# Designing an antibody against a Pedobacter transcriptional regulator

Target, a transcriptional regulator from Pedobacter: MTNHIGQNIRSLRKKQNWSQEKVAKGLEISIPAYSKIETGITDINIDRLHQIAAFFNVSVVDILIDEQAGSKSQEQGMITELKAKLAKREEEYIQLQAKIIDLYEKLKKI

Starting antibody Fv, with heavy and light chains each numbered sequentially: VH: EVQLQQSGAELVRPGASVKLSCTASGFTFTNDYIHWVKQRPEQGLEWIGRINIYYGIIRYAPKFQDKATITADTSSNTAYLQLSSLTSEDTAVYYCTRLPDSKEVDTYYWGQGTTLTVSS VL: DIQMTQTTSSLSASLGDRVTISCRASQDIENNLNWYQQKPDGTVKLLIYYASYLQSGVPSRFSGSGSGTDYSLTISNLEQEDIATYFCQQEFRYPLTFGGGTKLEIK

Modelled complex:
């Protein structure tokens, strides 16, 4: 669980044959900071997760899904079903994200 | 001036519990990781665990899972390490250290250490 | 768990010497390696992070190198204040782990 997201981000980078330096530069963070994201040493907040998804031109769900769980032939069918479920979840997620950001801004002022 | 100030030395009996503190001064205690490290002369340095102060997410080394409880109070900029069911194996110096969750690696800080002696 | 090994437990050198301290990880840690200095009074500070990045405020006579499983800390132009024990530490996977330390003494 804890390193699952980092491993998916690493896979996305390796599929592009990119270095960690290239991704770190594109995310405007240091190479050591990016390396810790891939290994799961640092926690990823929601804003960072969206930034990473945008950089790789994928959805947040593509980063969250455990690629080790599916079989090869059944994964394409499951991807179609999950994308439909994701559309419903993204609407709920957007509303929750807005509430979380507002709460964080209030906590920073205390 | 930035620093981590740890609580004073403790002398406690076996079977008791103790709560050590680590107070940050000279900076805002947000998006920071406070780590706890145990040092014994013949056993070297052992990582106990860490807390993300802002989100409250805690990680423990497996060997300390049932021994240690890490907490924090952001209103006082203080992290805590509670050790339970103390034995002579818990006699050590305990350090807190700061590793911020930032885009750039900032200055790392170690507290001065707290000596814990468990003796009957 | 990733085991960190510093095979040299103590080292003696003269002022002005160049000293190299080695650290080996039980697996590839991808440069996620920190070096710490612990003075005799117990004070600890970070010298090097991510294998080769010099921490702010640390003298440039300290440098780090290596990759994969093999890493080194080099101190050039050794000074009296460098009497300390030096620890490597991996920051690649929990639990974080330390080397056994290398105590540096000046002849």
């Amino acid at each position: 669980m804890t390193n699952h997201i980092g491993q998916n981000i690493r896979s996305l980078r390796k599929k592009q044959n990119w270095s960690q330096e290239k991704v770190a530069k594109g995310l405007e963070i240091s190479i050591p900071a990016y390396s810790k994201i891939e290994t799961g040493i640092t926690d990823i907040n929601i804003d960072r997760l969206h930034q990473i998804a945008a950089f790789f031109n994928v959805s947040v769900v593509d980063i969250l899904i455990d690629e080790q769980a599916g079989s090869k032939s059944q994964e394409q069918g499951m991807i179609t079903e999950l994308k439909a479920k994701l559309a419903k979840r993204e609407e709920e997620y957007i509303q929750l994200q807005a509430k979380i950001i507002d709460l964080y801004e209030k906590l920073k002022k205390i | 001036e930035v620093q981590l100030q740890q609580s004073g030395a403790e002398l406690v009996r076996p079977g008791a519990s103790v709560k050590l503190s680590c107070t940050a001064s000279g900076f805002t205690f947000t998006n920071d990781y406070i780590h706890w490290v145990k040092q014994r002369p013949e056993q070297g340095l052992e990582w106990i665990g860490r807390i993300n102060i802002y989100y409250g997410i805690i990680r423990y080394a497996p060997k300390f899972q049932d021994k240690a409880t890490i907490t924090a109070d952001t209103s006082s900029n203080t992290a805590y390490l509670q050790l339970s069911s103390l034995t002579s194996e818990d006699t050590a110096v305990y350090y807190c250290t700061r590793l911020p969750d930032s885009k750039e690696v900032d200055t790392y800080y170690w507290g001065q250490g707290t000596t814990l002696t468990v003796s009957s | 768990d990733i085991q960190m090994t510093q095979t040299t437990s103590s080292l003696s050198a003269s002022l002005g010497d160049r000293v190299t301290i080695s650290c080996r990880a039980s697996q590839d840690i991808e440069n996620n390696l920190n070096w710490y200095q612990q003075k005799p009074d117990g004070t600890v500070k970070l010298l090097i992070y991510y294998a080769s990045y010099l921490q702010s405020g640390v003298p440039s006579r300290f440098s780090g190198s290596g990759s994969g499983t093999d890493y080194s800390l080099t101190i050039s132009n050794l000074e009296q204040e460098d009497i300390a024990t030096y620890f490597c530490q991996q920051e690649f996977r929990y639990p974080l782990t330390f080397g056994g330390g290398t105590k540096l003494e000046i002849k």

All structures and binding effects here are model predictions, and experiments might show something different.

## Heavy CDR-H2 and light CDR-L1

Q: With heavy isoleucine 57 to leucine and light glutamate 30 to lysine, how does the candidate fare against the reference, the best design so far?

A: It is predicted to fare far worse than that reference, the starting design. Heavy Ile57 packs against target Asp43, and light Glu30 forms a salt bridge with target Arg10. The candidate has no reliable pose. Lysine may repel Arg10, but the leucine could also contribute.

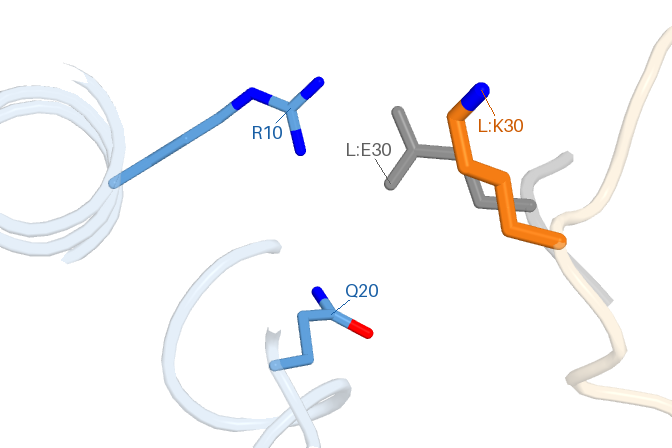
Light glutamate 30 to lysine near target Arg10 and Gln20, with the old side chain gray, the new one orange and target residues blue. In every panel, a dashed line is a polar contact in that particular model; the text goes by what most predictions agree on, which may be fewer bonds.

Q: Do heavy arginine 50 to methionine, heavy tyrosine 55 to methionine and light glutamate 30 to isoleucine leave binding unchanged?

A: No, predicted binding goes down. Heavy Arg50 pairs with target Asp43 and hydrogen-bonds to the target Ile41 backbone, while heavy Tyr55 only grazes target Asn45. The candidate's placement is uncertain, but neutral side chains cannot keep the salt bridges of heavy Arg50 and light Glu30.

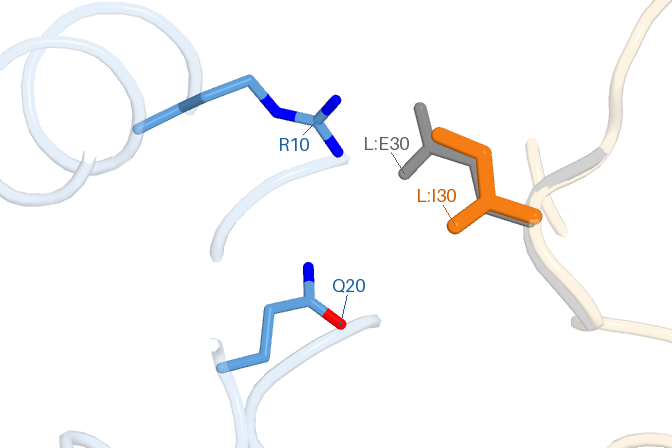
Light glutamate 30 to isoleucine, overlaid on the reference pose, with target Arg10 and Gln20.

Q: Is heavy isoleucine 57 to asparagine with heavy valine 105 to tyrosine better, worse or the same?

A: About the same in the model, so the reference stays. Heavy Asn57 replaces packing on target Asp43 with a hydrogen bond, and neither residue at heavy 105 holds a contact. Heavy Ser102 gains packing on target Ala33 while heavy Arg50 loses its backbone bond, so the changes may cancel.

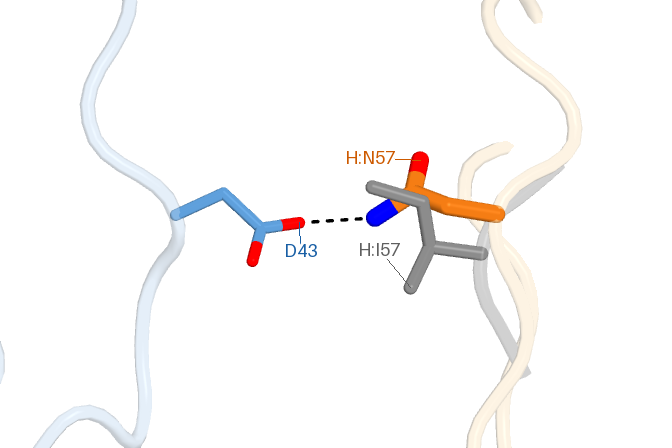
Heavy isoleucine 57 to asparagine beside target Asp43.

Q: Would heavy isoleucine 57 to valine, heavy aspartate 101 to asparagine and light asparagine 32 to aspartate hold the target more firmly?

A: No, far less firmly, the model predicts. In the reference, light Asn32 hydrogen-bonds to target Ser35, heavy Ile57 rests on target Asp43, and heavy Asp101 has no lasting contact. Without a dependable pose for the candidate, the cause stays open.

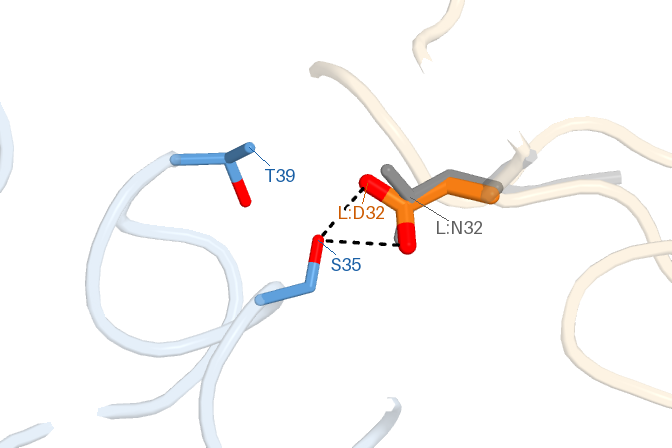
Light asparagine 32 to aspartate with target Ser35 and Thr39.

## The heavy loops and light CDR-L3

Q: How does heavy tyrosine 55 to glutamine with heavy serine 102 to aspartate fare?

A: It fares far better in the prediction and becomes the reference. Heavy Gln55 brushes target Asp43, Ile44 and Asn45, where tyrosine only grazes Asn45. Heavy Asp102, in CDR-H3, gives up serine's faint touch on target Ala33. A flexible amide may suit this largely polar loop, but these contacts hardly explain so large a gain.

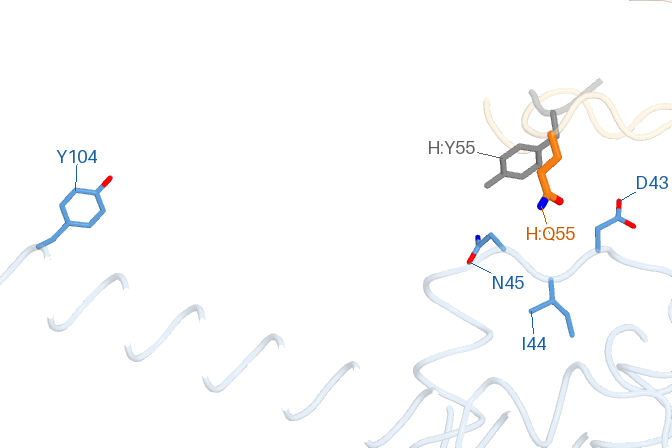
Heavy tyrosine 55 to glutamine with target Asp43, Ile44, Asn45 and Tyr104.

Q: Do light phenylalanine 92 to threonine and light leucine 96 to threonine leave binding unchanged?

A: No, computed binding drops steeply. Light Thr92 still packs on target Thr39 and adds a backbone hydrogen bond, and light 96 still just brushes target Ile41. Heavy Asp102 gains packing on target Ala33, but heavy Tyr33, Arg50 and Asn52 lose contacts along target Ile41 to Asp43. The larger hydrophobic side chains may help seat that loop.

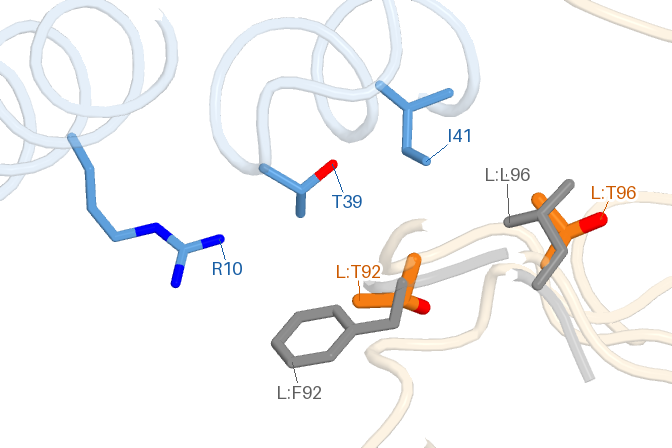
Light phenylalanine 92 to threonine and leucine 96 to threonine with target Arg10, Thr39 and Ile41.

Q: Is the candidate with heavy aspartate 32 to serine, heavy leucine 99 to tryptophan and heavy aspartate 106 to glutamate better, worse or the same?

A: Better, as modelled, and it becomes the reference. Heavy Glu106 hydrogen-bonds to target Ser30, plausibly because it is longer than aspartate, which makes no lasting contact. Heavy Tyr108 also gains a bond to target Lys36. Heavy 32 and 99 hold no contact before or after, though they may shape the loops.

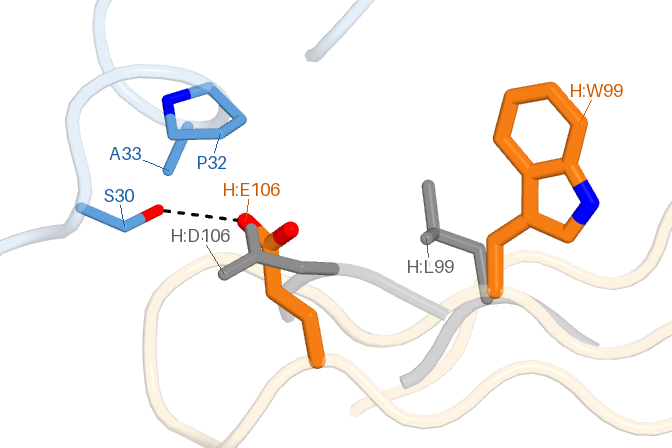
Heavy aspartate 106 to glutamate and leucine 99 to tryptophan, with the old binder overlaid on the new pose, near target Ser30, Pro32 and Ala33.

## The target helix around Pro32 and Lys36

Q: Would light asparagine 32 to leucine and light glutamate 91 to arginine give a firmer hold?

A: No, a far weaker one is predicted. Light Leu32 trades the hydrogen bond to target Ser35 for packing on Ser35 and Lys36. Light Arg91 replaces a salt bridge to Lys36 with a nearby like charge, a likely penalty. Heavy Tyr108 also loses Lys36, and light Tyr50 loses Ser35.

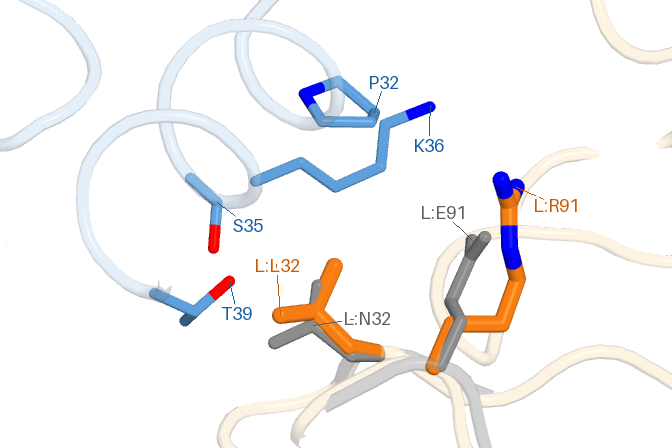
Light asparagine 32 to leucine and glutamate 91 to arginine with target Pro32, Ser35, Lys36 and Thr39.

Q: How do heavy tyrosine 108 to aspartate, light tyrosine 50 to phenylalanine and light tyrosine 53 to histidine fare together?

A: They fare worse in the model. Heavy Asp108 loses the bond to target Lys36, perhaps being too short. In CDR-L2, light His53 loses packing on target Pro32, and light Phe50 keeps its packing but cannot hydrogen-bond to target Gln20. Heavy Tyr33 also stops packing on target Thr42.

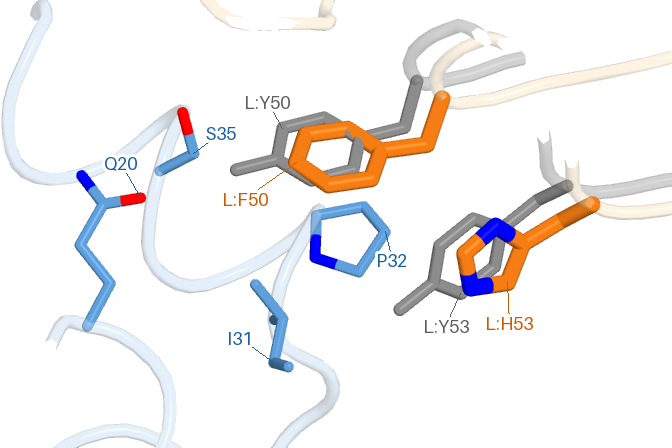
Light tyrosine 50 to phenylalanine and tyrosine 53 to histidine with target Gln20, Ile31, Pro32 and Ser35.

Q: Do heavy isoleucine 53 to valine and light tyrosine 50 to phenylalanine leave binding unchanged?

A: Yes, predicted binding is about level, and the reference stays. Heavy 53 has no stable contact either way. Light Phe50 loses target Gln20 but still covers target Ile31, Pro32 and Ser35. The ring seems to matter more than the hydroxyl, which points to the other mutations for the previous candidate's decline.

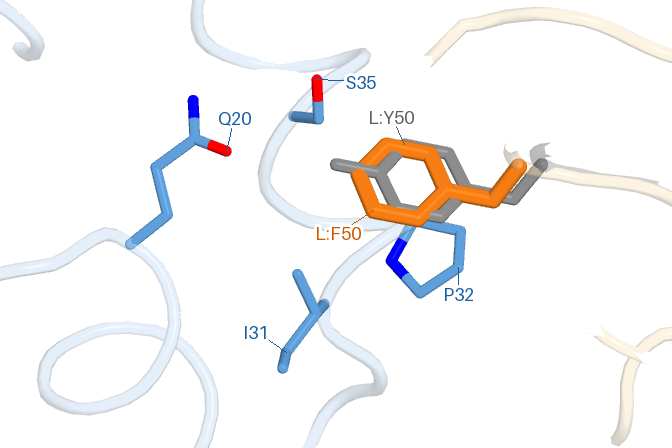
Light tyrosine 50 to phenylalanine with target Gln20, Ile31, Pro32 and Ser35.

Q: Is heavy phenylalanine 29 to isoleucine with heavy tyrosine 54 to glycine and light tyrosine 50 to phenylalanine better, worse or the same?

A: About the same by prediction, so nothing carries forward. Heavy 29 makes no lasting contact, heavy Gly54 gives up only a glancing touch on target Ile101, and light Phe50 again keeps its packing without the hydrogen bond.

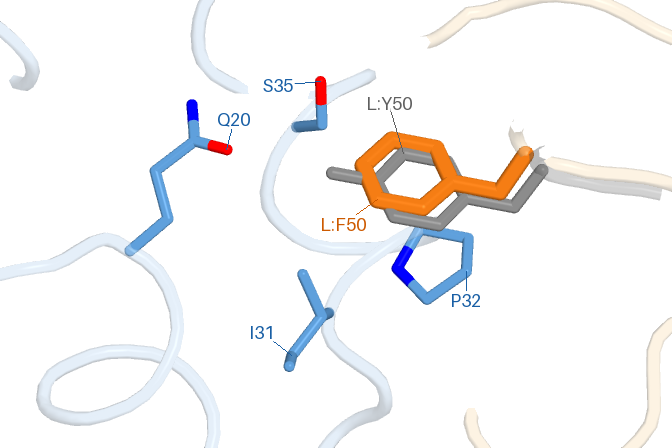
Light tyrosine 50 to phenylalanine beside target Gln20, Ile31, Pro32 and Ser35.

## Heavy CDR-H3, heavy Tyr33 and the light aromatics

Q: Would heavy aspartate 102 to asparagine, light tyrosine 49 to tryptophan and light arginine 93 to glycine tighten the hold?

A: No, the modelled hold is far looser. In the current reference, heavy Asp102 forms a salt bridge with target Arg48, which neutral asparagine merely grazes. Framework residue light 49 still packs on target Pro32, and light 93 still brushes target Ile41. Heavy Gln55 loses packing on target Asn45. The missing charge is a plausible cause, though it is not isolated.

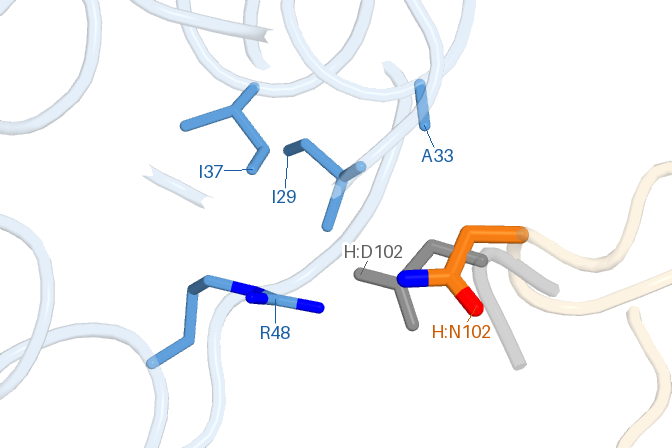
Heavy aspartate 102 to asparagine with target Ile29, Ala33, Ile37 and Arg48.

Q: How does the candidate with heavy tyrosine 33 to phenylalanine, heavy glutamate 106 to aspartate and light tyrosine 49 to tryptophan fare?

A: Far worse, the model predicts. Heavy Phe33, in CDR-H1, packs on target Thr42 but lacks the hydroxyl that bonds to the target Asp43 backbone. The shorter heavy Asp106 loses target Ser30. Light Trp49 keeps target Pro32, yet its bulk could also be costly.

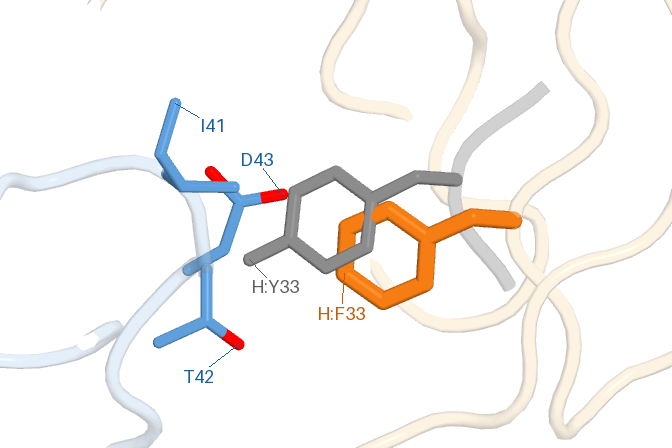
Heavy tyrosine 33 to phenylalanine with target Ile41, Thr42 and Asp43.

Q: Do heavy tyrosine 108 to phenylalanine and light tyrosine 50 to tryptophan leave binding unchanged?

A: No, computed binding goes down. Heavy Phe108 cannot hydrogen-bond to target Lys36, and light Trp50 keeps its packing but loses target Gln20. Since phenylalanine at light 50 sheds that bond with little effect, the missing heavy hydroxyl or the larger ring is the likelier cause.

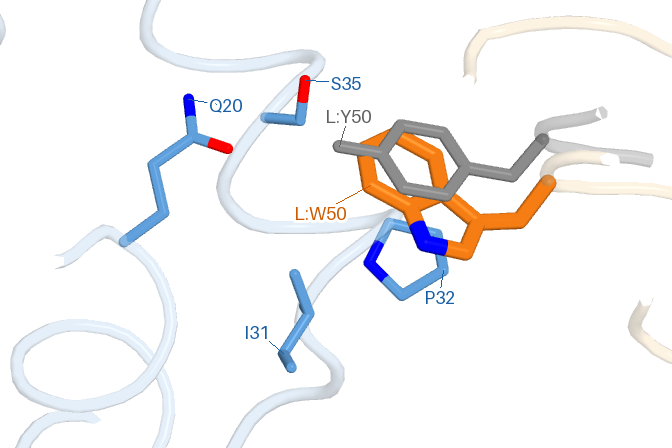
Light tyrosine 50 to tryptophan with target Gln20, Ile31, Pro32 and Ser35.

## The target loop from Ile41 to Asp43

Q: Is heavy tyrosine 33 to aspartate with heavy valine 105 to aspartate better, worse or the same?

A: Far worse in the prediction. Heavy Asp33 loses both target Thr42 and Asp43, whose charge may repel it, while heavy 105 remains without a contact. The pose shifts, breaking the bonds from heavy Asn52 to target Asp43 and heavy Tyr108 to target Lys36.

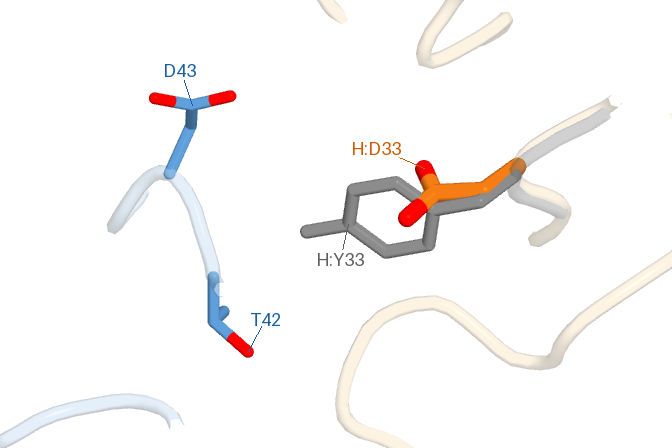
Heavy tyrosine 33 to aspartate with target Thr42 and Asp43.

Q: Would heavy glutamate 106 to serine and light tyrosine 94 to isoleucine hold the target more firmly?

A: No, far less firmly, as computed. Light Tyr94 packs on target Ile41 and hydrogen-bonds to its backbone, which an isoleucine side chain cannot do. Serine is probably too short to replace heavy Glu106 at target Ser30. No trustworthy pose is available to check either idea.

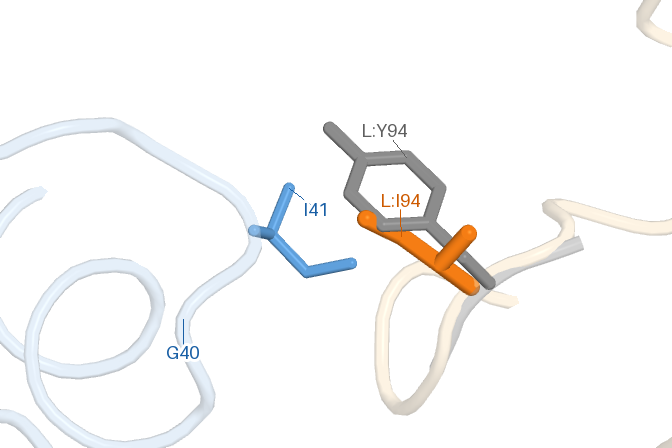
Light tyrosine 94 to isoleucine, overlaid on the reference pose, with target Gly40 and Ile41.

Q: How does heavy tyrosine 33 to phenylalanine with heavy isoleucine 57 to leucine fare?

A: It is predicted to fare far worse. Both positions keep their packing, but heavy Phe33 again loses the bond to the target Asp43 backbone, and heavy Gln55 slips off target Asn45. Each mutation also appears in another poor candidate, so either may be responsible.

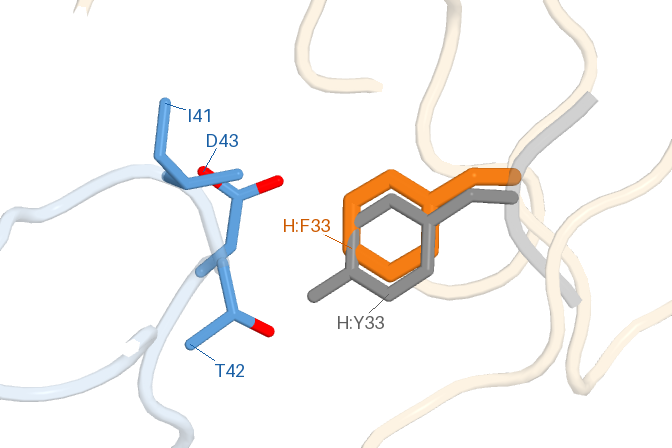
Heavy tyrosine 33 to phenylalanine beside target Ile41, Thr42 and Asp43.

## What the target wants

The best design carries heavy aspartate 32 to serine, tyrosine 55 to glutamine, leucine 99 to tryptophan, serine 102 to aspartate and aspartate 106 to glutamate. It is predicted to bind far better than the start, with moderate confidence in the interface.

Best design: VH: EVQLQQSGAELVRPGASVKLSCTASGFTFTNSYIHWVKQRPEQGLEWIGRINIYQGIIRYAPKFQDKATITADTSSNTAYLQLSSLTSEDTAVYYCTRWPDDKEVETYYWGQGTTLTVSS VL: DIQMTQTTSSLSASLGDRVTISCRASQDIENNLNWYQQKPDGTVKLLIYYASYLQSGVPSRFSGSGSGTDYSLTISNLEQEDIATYFCQQEFRYPLTFGGGTKLEIK

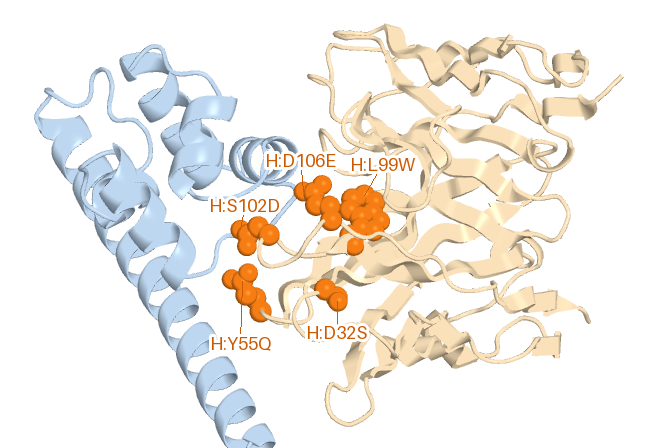
The whole final complex, with the target pale blue, the binder pale orange and side chains that differ from the start as orange spheres.

Mutations are always tested in groups, so preferences at single positions are inferences. At the target loop from Ile41 to Asn45, the predictions favor tyrosines at heavy 33 and light 94 that both pack and bond to the backbone, heavy Arg50 and Arg59 opposite target Asp43, and polar heavy Asn52 and Gln55 alongside.

They favor acidic side chains facing the target's positive charges: light Glu30 at Arg10, light Glu91 at Lys36 and heavy Asp102 at Arg48. Heavy Glu106, heavy Tyr108 and light Asn32 supply hydrogen bonds to target Ser30, Lys36 and Ser35 respectively. Target Pro32 suits the rings of light 49, 50 and 53, with tyrosine or phenylalanine acceptable at 50, while light Phe92 covers target Thr39.

The predictions argue against placing like charges together, removing the hydroxyls of heavy Tyr33 and Tyr108, shortening heavy Glu106, shrinking light Phe92 and Leu96 together, and putting tryptophan at light 49 or 50.